# Reshaping a minibinder against RNA polymerase subunit sigma-24

The starting design was a 63-residue minibinder that laid two helices against a largely helical surface of the bacterial RNA polymerase subunit sigma-24. All structures and binding changes described here were computed predictions, not measurements.

Target sequence: MEDLSSLSDNDLIIEARNGNDPAFTTLVYRHDRNVLSMIAHYCKSSDDAKDIYQEVFLRVYKGLKRFEFRSEFKTWLFRITTNVCLTHQASYRRYQKVSISPDEEGMNPKVEIRSPEEHEPDKQFINAEMKGDIQSAVDSLAPKQKMAFMLKHMHDYKIKEIAKMMDCSEGTIKKYLFIATEKLRLKLKTI

Starting design: SKREKMEELIEYYKERIEELEREFKKAGGDSELRRRIAAEYVEAIQELRALLFLFELLFEGNQ

Predicted structure:
Amino acid sequence: MEDLSSLSDNDLIIEARNGNDPAFTTLVYRHDRNVLSMIAHYCKSSDDAKDIYQEVFLRVYKGLKRFEFRSEFKTWLFRITTNVCLTHQASYRRYQKVSISPDEEGMNPKVEIRSPEEHEPDKQFINAEMKGDIQSAVDSLAPKQKMAFMLKHMHDYKIKEIAKMMDCSEGTIKKYLFIATEKLRLKLKTI
Amino acid sequence: SKREKMEELIEYYKERIEELEREFKKAGGDSELRRRIAAEYVEAIQELRALLFLFELLFEGNQ
């Protein structure tokens, strides 16, 4: 009952189901940066990112008793995360009739591209320029194309897993990845 | 050149990952510090993975 940090995800889930709230907290802390990273690459606003993050882990807390161990917890967690992100985007569009969409479509997401290394060596300046170009290209992708790209090439999921996370066919994921790859090739090939 | 800038970014993340691995080993039983280091490590790996794919896409033939 001691050192919860040494338990596997599955062991933590079993403990959390049995009412061990510290086990749930440990599970959250183990994965929260991954979830935040996905949300930050997807979401434009830091306020929306916080809302999405809170909604994700609320759904995890409520749904943990139904987790069936058929997949790794991380896969199930990211399915919830992608659903929340994509649903938030749909609700945002319906709620925002006109204001931002028509004239501010190209606006950079409110992701702090600011380097986390405050010591600012020469590598930081070089990294910021190229990182910014890559981020801008990724941000130009349509929402589902961006999500598929991130899951495949940042999080290293297989197409079958991504299809489950995004609730669509493997063929649809392959299509999203092909389109995303071609857009990134064209956007970044300006040497 | 854009190739050189991307190579420098890739090298930056490779070095960062090695540094974080060393820091994780040094953290011992400090669970909060280990959690922070692990999160930064996962982020660095994710960034490197995307960079390596994009590098191949742009500079390694017809990818």
């Amino acid at each position: 009952m001691e050192d919860l940090s040494s338990l596997s995800d599955n062991d933590l889930i079993i403990e959390a189901r049995n009412g061990n709230d510290p086990a749930f907290t440990t599970l959250v802390y183990r994965h929260d940066r991954n979830v935040l990273s996905m949300i930050a690459h997807y979401c434009k606003s830091s306020d929306d990112a916080k809302d999405i993050y809170q909604e994700v882990f609320l759904r995890v807390y409520k749904g943990l008793k139904r987790f069936e161990f058929r997949s790794e917890f991380k896969t199930w967690l990211f399915r919830i995360t992608t659903n929340v992100c994509l649903t938030h985007q749909a609700s945002y569009r319906r709620y925002q009739k006109v204001s931002i969409s028509p004239d501010e479509e190209g606006m950079n997401p409110k992701v702090e591209i600011r380097s986390p290394e405050e010591h600012e060596p020469d590598k930081q300046f070089i990294n910021a320029e190229m990182k910014g170009d890559i981020q801008s290209a990724v941000d130009s992708l349509a929402p589902k194309q961006k999500m598929a790209f991130m899951l495949k090439h940042m999080h290293d999921y297989k197409i079958k897993e991504i299809a489950k996370m995004m609730d669509c066919s493997e063929g649809t994921i392959k299509k999203y990845l092909f389109i995303a790859t071609e857009k990134l090739r064209l956007k970044l090939k300006t040497i | 050149s854009k190739r050189e800038k991307m190579e420098e970014l890739i090298e930056y993340y490779k070095e960062r990952i090695e540094e974080l691995e060393r820091e994780f080993k040094k953290a011992g039983g400090d669970s909060e510090l280990r959690r922070r280091i692990a999160a930064e490590y996962v982020e660095a790996i994710q960034e490197l993975r995307a960079l390596l794919f994009l590098f191949e896409l742009l500079f390694e033939g017809n990818q």

On the binder's first helix, K2, K5, M6, L9 and Y13 met the target helix around M130. The second helix began with R35, A39 and E43 beside target Y29, D32 and R33. In its middle, Q46, E47, R49 and A50 made hydrogen bonds around target S37, H41 and H153 to H155. At its end, F53, L54, L57 and L58 covered a nonpolar patch that included target F149, L184 and L188.

Each variant was made from the best design so far and compared with it.

## The middle of the second helix

For the R49S variant, the interface was predicted to bind far worse. Binder R49 had rested against target H153, M154 and D156 and hydrogen-bonded to the M154 backbone. Serine is probably too short to do the same, although the variant could not be placed reliably on the target. R49 stayed.

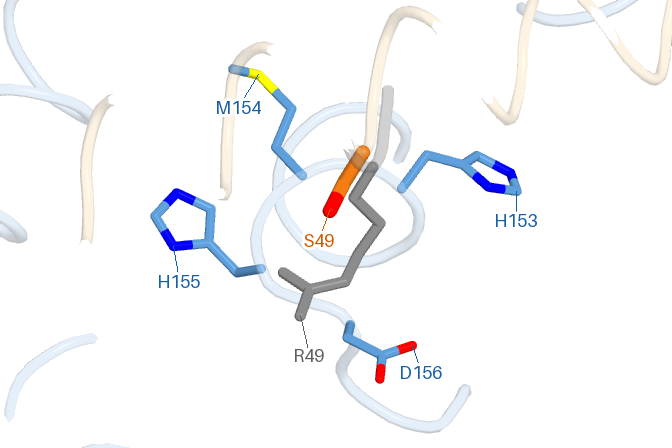
R49S laid onto the earlier design's pose, with the old side chain gray, the new one orange and target H153, M154, H155 and D156 blue. The close-ups each come from a single predicted structure, whose polar contacts are dashed; a bond that most other predictions lack is treated as absent in the text.

When Q46L was applied, binding was expected to weaken. Binder Q46 had hydrogen-bonded to target N34, S37 and H155. Leucine fitted against target H41, M154 and H155 but had no polar group for those bonds, and the backbone bond between binder A50 and target H153 also disappeared. Nonpolar contact seemed a poor exchange here, and glutamine was kept.

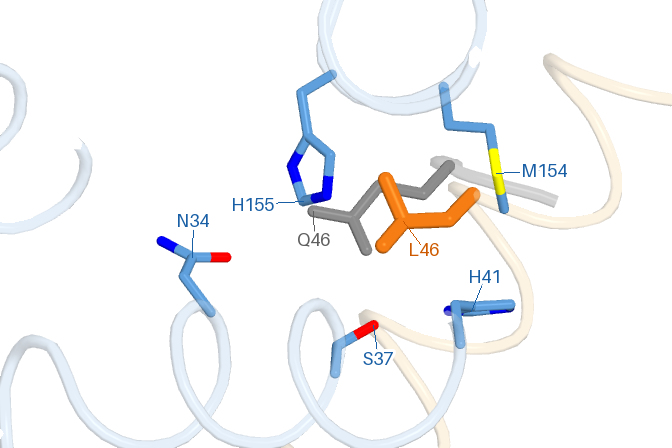
Q46L beside target N34, S37, H41, M154 and H155.

Introducing R49Y, L57M and F59I together lowered the predicted affinity sharply and left the binder's position uncertain. Binder L57 had lain against target T181 and R185, while F59 had no regular partner. Losing the arginine's bond to the target M154 backbone would agree with the R49S result, but the three effects could not be separated. None was retained.

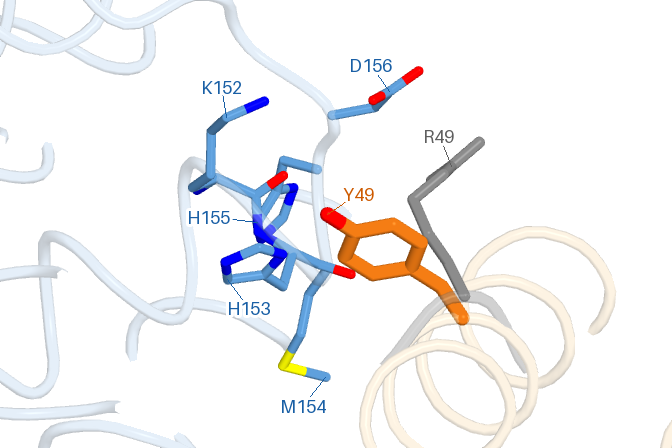
R49Y laid onto the earlier design's pose, near target K152 to D156.

The model suggested that E43V enhanced recognition of the target. Binder E43 had formed a salt bridge with target R33, whereas valine only grazed target S37 and H41. Meanwhile, binder A38 settled against target R33, and binder A50 against target M154. An exposed salt bridge often contributes little because water competes for both charges, and the smaller residue may have let the helix sit more snugly. E43V was carried forward.

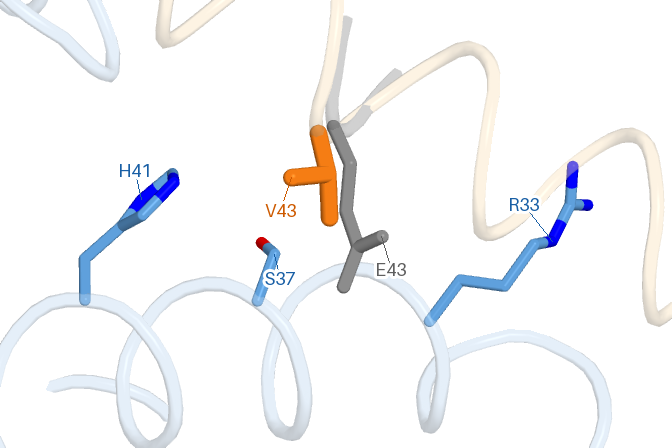
E43V with target R33, S37 and H41.

The variant combining R35W, Q46M and L57Y was classed as strongly affinity-lowering in the prediction, with no dependable bound arrangement. Binder R35 had touched target Y29, Q46 had bonded to target S37 and H155, and L57 had met target T181 and R185. Lost hydrogen bonds or crowding by two large rings could have been responsible. The set was dropped.

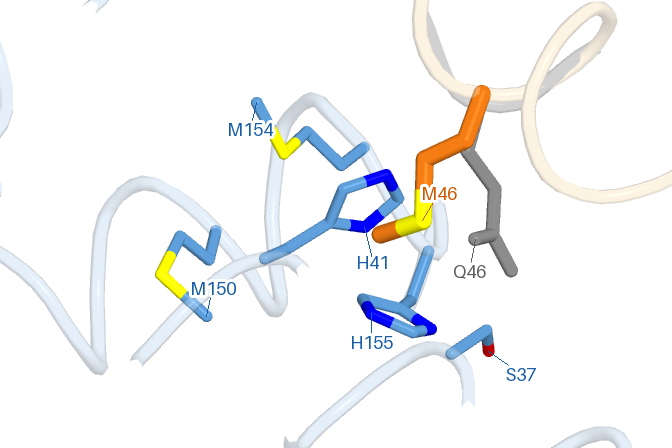
Q46M laid onto the earlier design's pose, among target S37, H41, M150, M154 and H155.

## The first helix and the polar center

What E8S did, in the model, was boost binding. Binder E8 had only brushed target I126 and N127. Serine hydrogen-bonded to N127, as did the backbone of binder L9, suggesting that a short polar side chain suited this close approach. Binder E15 exchanged its salt bridge with target K123 for contact with target P116, and binder R36 reached target V111. E8S joined E43V in the best design so far.

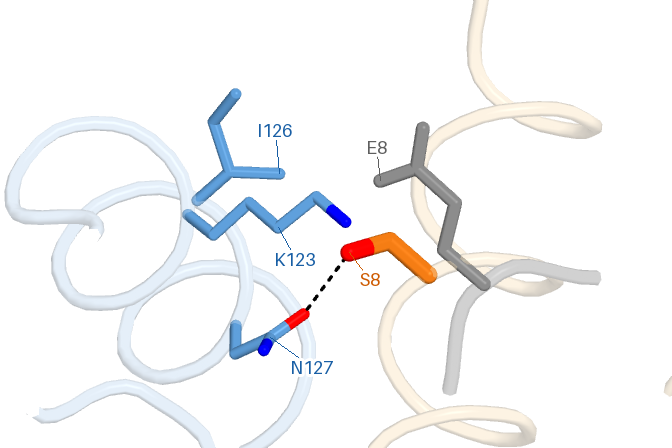
E8S with target K123, I126 and N127.

With Q46Y, the modelled interface bound worse. Tyrosine kept a hydrogen bond to target H155 and lay against H41 and M154, but lost glutamine's bond to target S37. The flexible amide apparently linked the two target segments better than a rigid ring could, and Q46 remained.

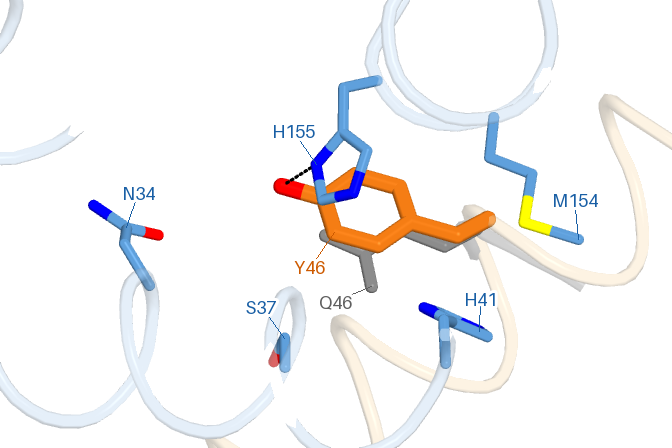
Q46Y among target N34, S37, H41, M154 and H155.

When E19S was applied, binding was expected to persist roughly unchanged. Binder E19 had skimmed the target loop at R114, S115 and P116, and serine made no lasting contact there. Binder R36 also lost its contact with target V111. These peripheral interactions seemed to matter little, and the substitution was not adopted.

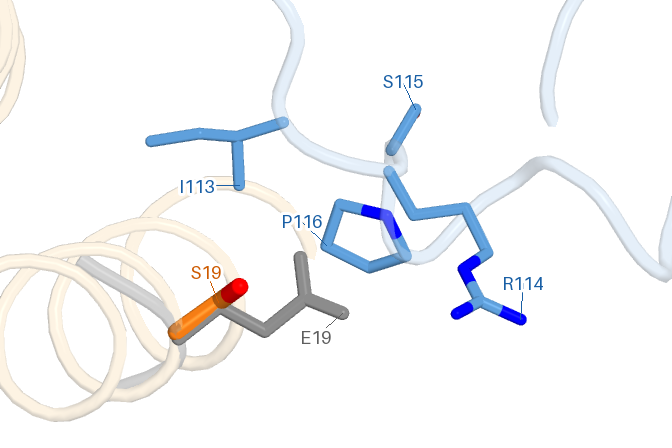
E19S beside target I113, R114, S115 and P116.

Introducing K2L, A39F and E47D raised the binder's predicted affinity. Binder K2 had hydrogen-bonded to the backbone of target L188 and I191, while leucine leaned on target M130 instead. Where alanine had touched only target R33, F39 spread across target R33, L36, S37 and N108. D47 preserved the hydrogen bond to target H41.

The added nonpolar contact plausibly outweighed the lost polar links, which included those from binder K5 to target E129 and binder Y13 to target K131. No single substitution could be credited, and all three were carried forward.

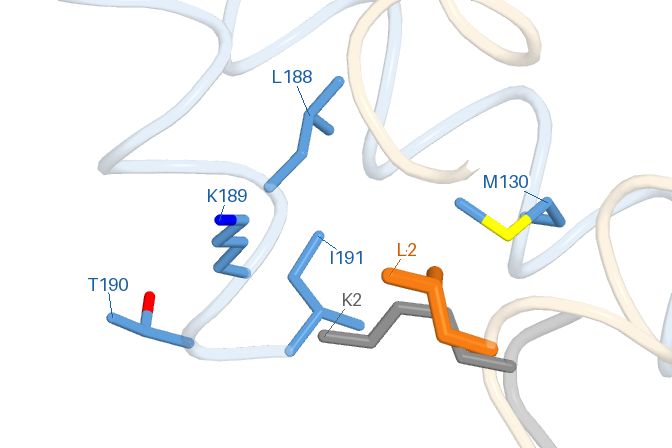
K2L with target M130 and L188 to I191.

## The polar center and its aromatic neighbors

On this updated design, the model suggested that Q46L hindered recognition of the target. Leucine again sat against target H41, M154 and H155 without the hydrogen bonds to S37 and H155, and binder A50 again lost its backbone bond to target H153. New contacts elsewhere, such as binder V43 with target H41, evidently did not compensate. Q46 was kept.

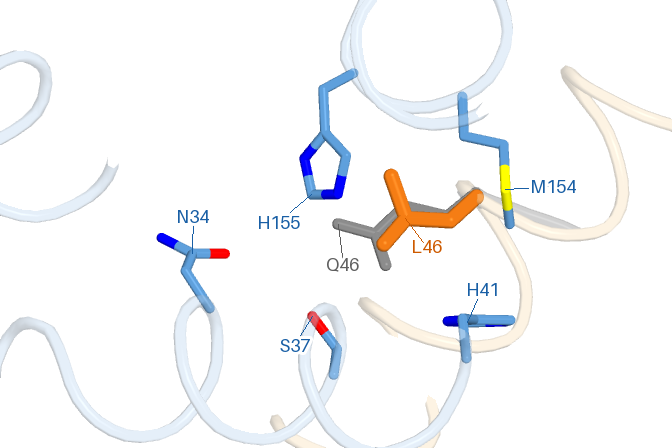
Q46L with target N34, S37, H41, M154 and H155.

Variant F53Q was predicted to be severely affinity-lowering. The ring of binder F53 had nestled against target F149, H153 and T181. The glutamine variant gave no trustworthy complex to inspect, but a polar amide would probably replace that broad aromatic surface poorly. F53 stayed.

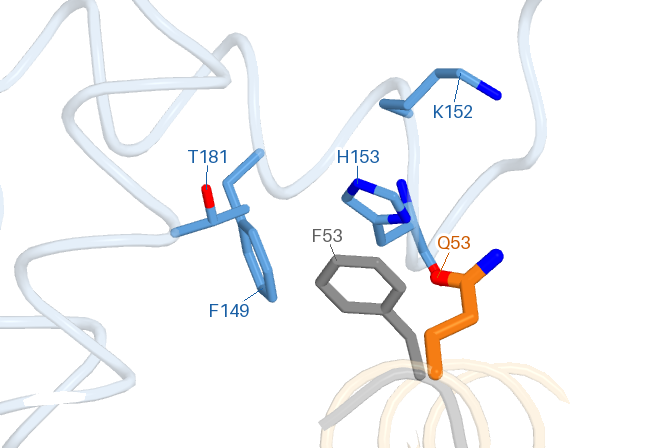
F53Q laid onto the earlier design's pose, near target F149, K152, H153 and T181.

What K26E, Q46L and N62V did together was reduce computed binding. Binder positions 26 and 62 had no consistent target contact before or after, while leucine once more gave up the bonds to target S37 and H155. Since Q46L alone had been unfavorable on the same design, it was the likeliest cause. All three were discarded.

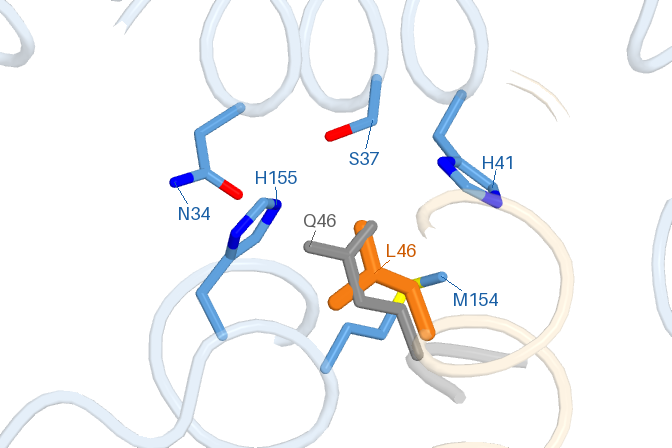
Q46L surrounded by target N34, S37, H41, M154 and H155.

## The target loop and the interface edges

For E19S, now tried on the design containing L2, F39 and D47, the interface was predicted to bind about as before. Glutamate and serine both made only glancing contact with target I113 and R114, consistent with a position at the rim. E19 was left in place.

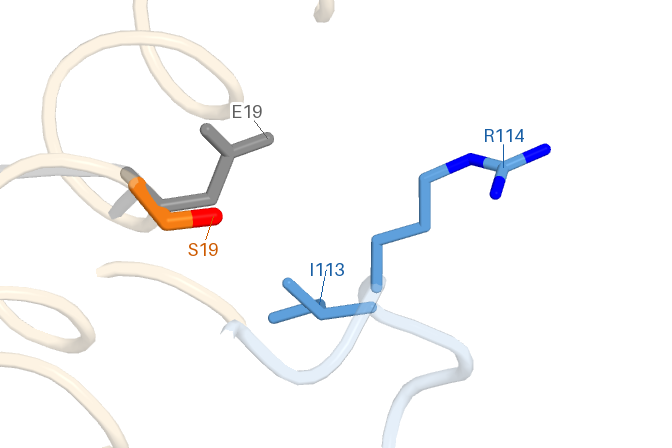
E19S near target I113 and R114.

When E19L, R35V and L58R were applied, binding was expected to weaken greatly. Binder L19 gained contact with target R114, but V35 lost both the contact with target Y29 and the salt bridge to target D32. Binder L58 had touched target R185, L188 and K189, whereas arginine kept only L188, perhaps repelled by the two positive neighbors. Binder F39 also lost its hold on target R33 and S37. Either end of the second helix could have explained the result, and the variant was set aside.

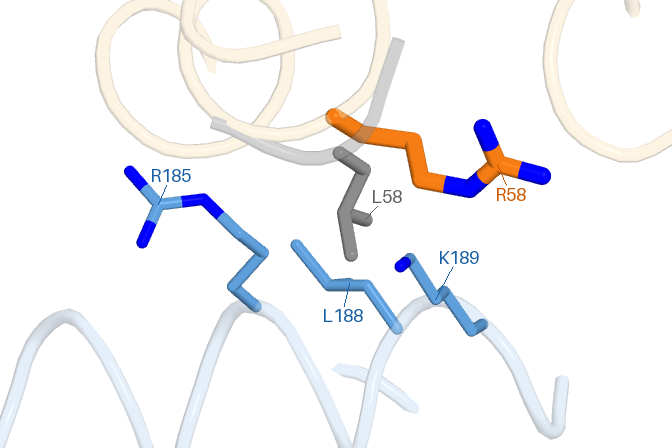
L58R with target R185, L188 and K189.

Introducing M6Q, I37L and E40Q lowered the modelled affinity. Binder M6 had rested on target M130, which glutamine scarcely reached, and binder L2 and L9 lost contact with target M130 and K131, respectively. Binder L37 met target V111 more fully than isoleucine had, while position 40 remained marginal to the loop. A loosened nonpolar cluster around target M130 was a reasonable explanation, though M6Q was never tested alone. None was kept.

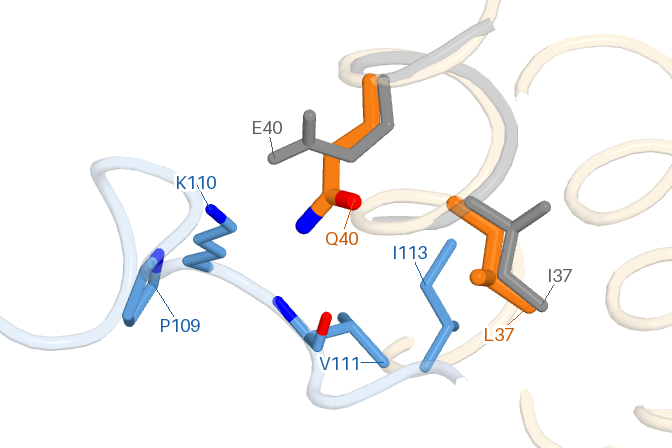
E40Q and I37L beside target P109, K110, V111 and I113.

The model suggested that S8R, A38S and V43I together had little effect on recognition. Arginine lost the hydrogen bond from binder S8 to target N127, and the bond from the binder's L9 backbone went too. Binder S38 still touched target R33, and I43 met target S37 more firmly than valine had. Gains and losses may have cancelled, or each may have been small. The best design so far was unchanged.

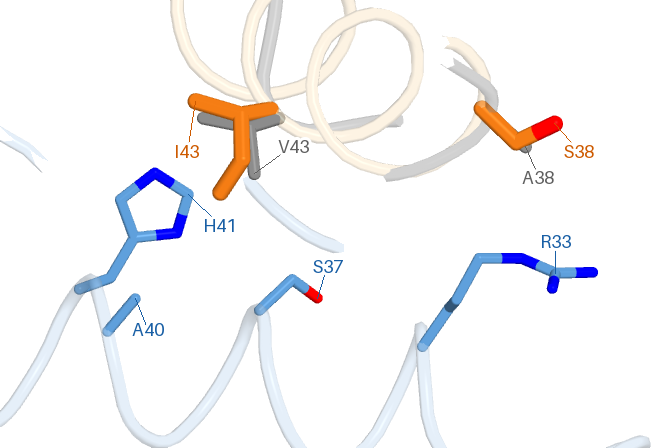
V43I and A38S with target R33, S37, A40 and H41.

## The end of the second helix

Variant L54E came out of the prediction as strongly affinity-lowering. Binder L54 had been tucked against target F149, L184 and L188. The variant could not be positioned with any certainty, plausibly because burying a charge among nonpolar side chains strips away its water and offers no partner in return. L54 was retained.

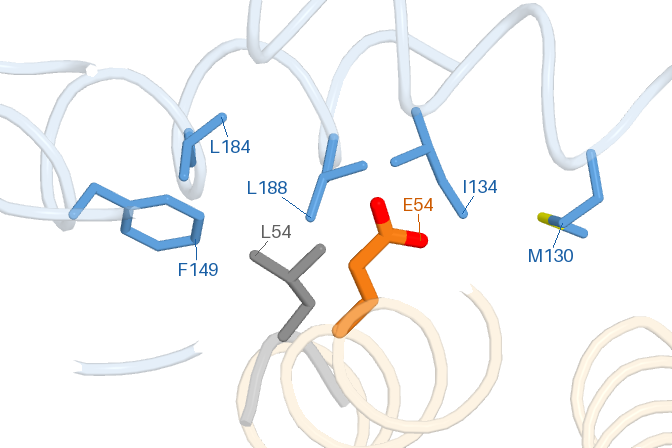
L54E laid onto the earlier design's pose, among target M130, I134, F149, L184 and L188.

## The whole interface

The best design overall carried K2L, E8S, A39F, E43V and E47D. It was predicted to bind far better than the starting design, with a confidently modelled interface.

Final design: SLREKMESLIEYYKERIEELEREFKKAGGDSELRRRIAFEYVVAIQDLRALLFLFELLFEGNQ

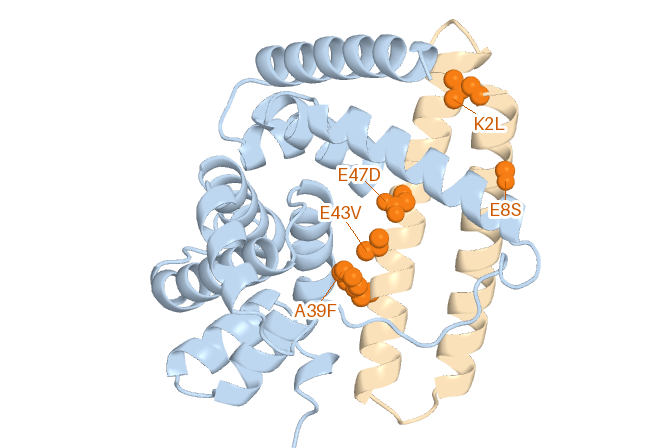
The whole final complex, with the target pale blue, the binder pale orange and the side chains that differ from the start as orange spheres.

The predictions favored a polar center flanked by nonpolar contacts. At the center, binder position 46 did best as glutamine, bridging target S37 and H155, and position 49 as arginine, reaching the target M154 backbone. Beside them, the predictions favored an aromatic F53 against target F149 and H153, and a nonpolar L54 against target F149, L184 and L188.

Further out, they preferred valine to glutamate at binder position 43, and a small hydrogen-bonding serine to glutamate at position 8, facing target N127. Binder L2, F39 and D47 were favored as a group. Support for keeping binder M6, R35, L57 and L58 likewise came only from combined substitutions, while position 19 accepted glutamate or serine about equally.

The changes to avoid, by these predictions, were trading the binder's Q46 amide for leucine or tyrosine, shortening R49 to serine, and placing a polar or charged side chain at position 53 or 54.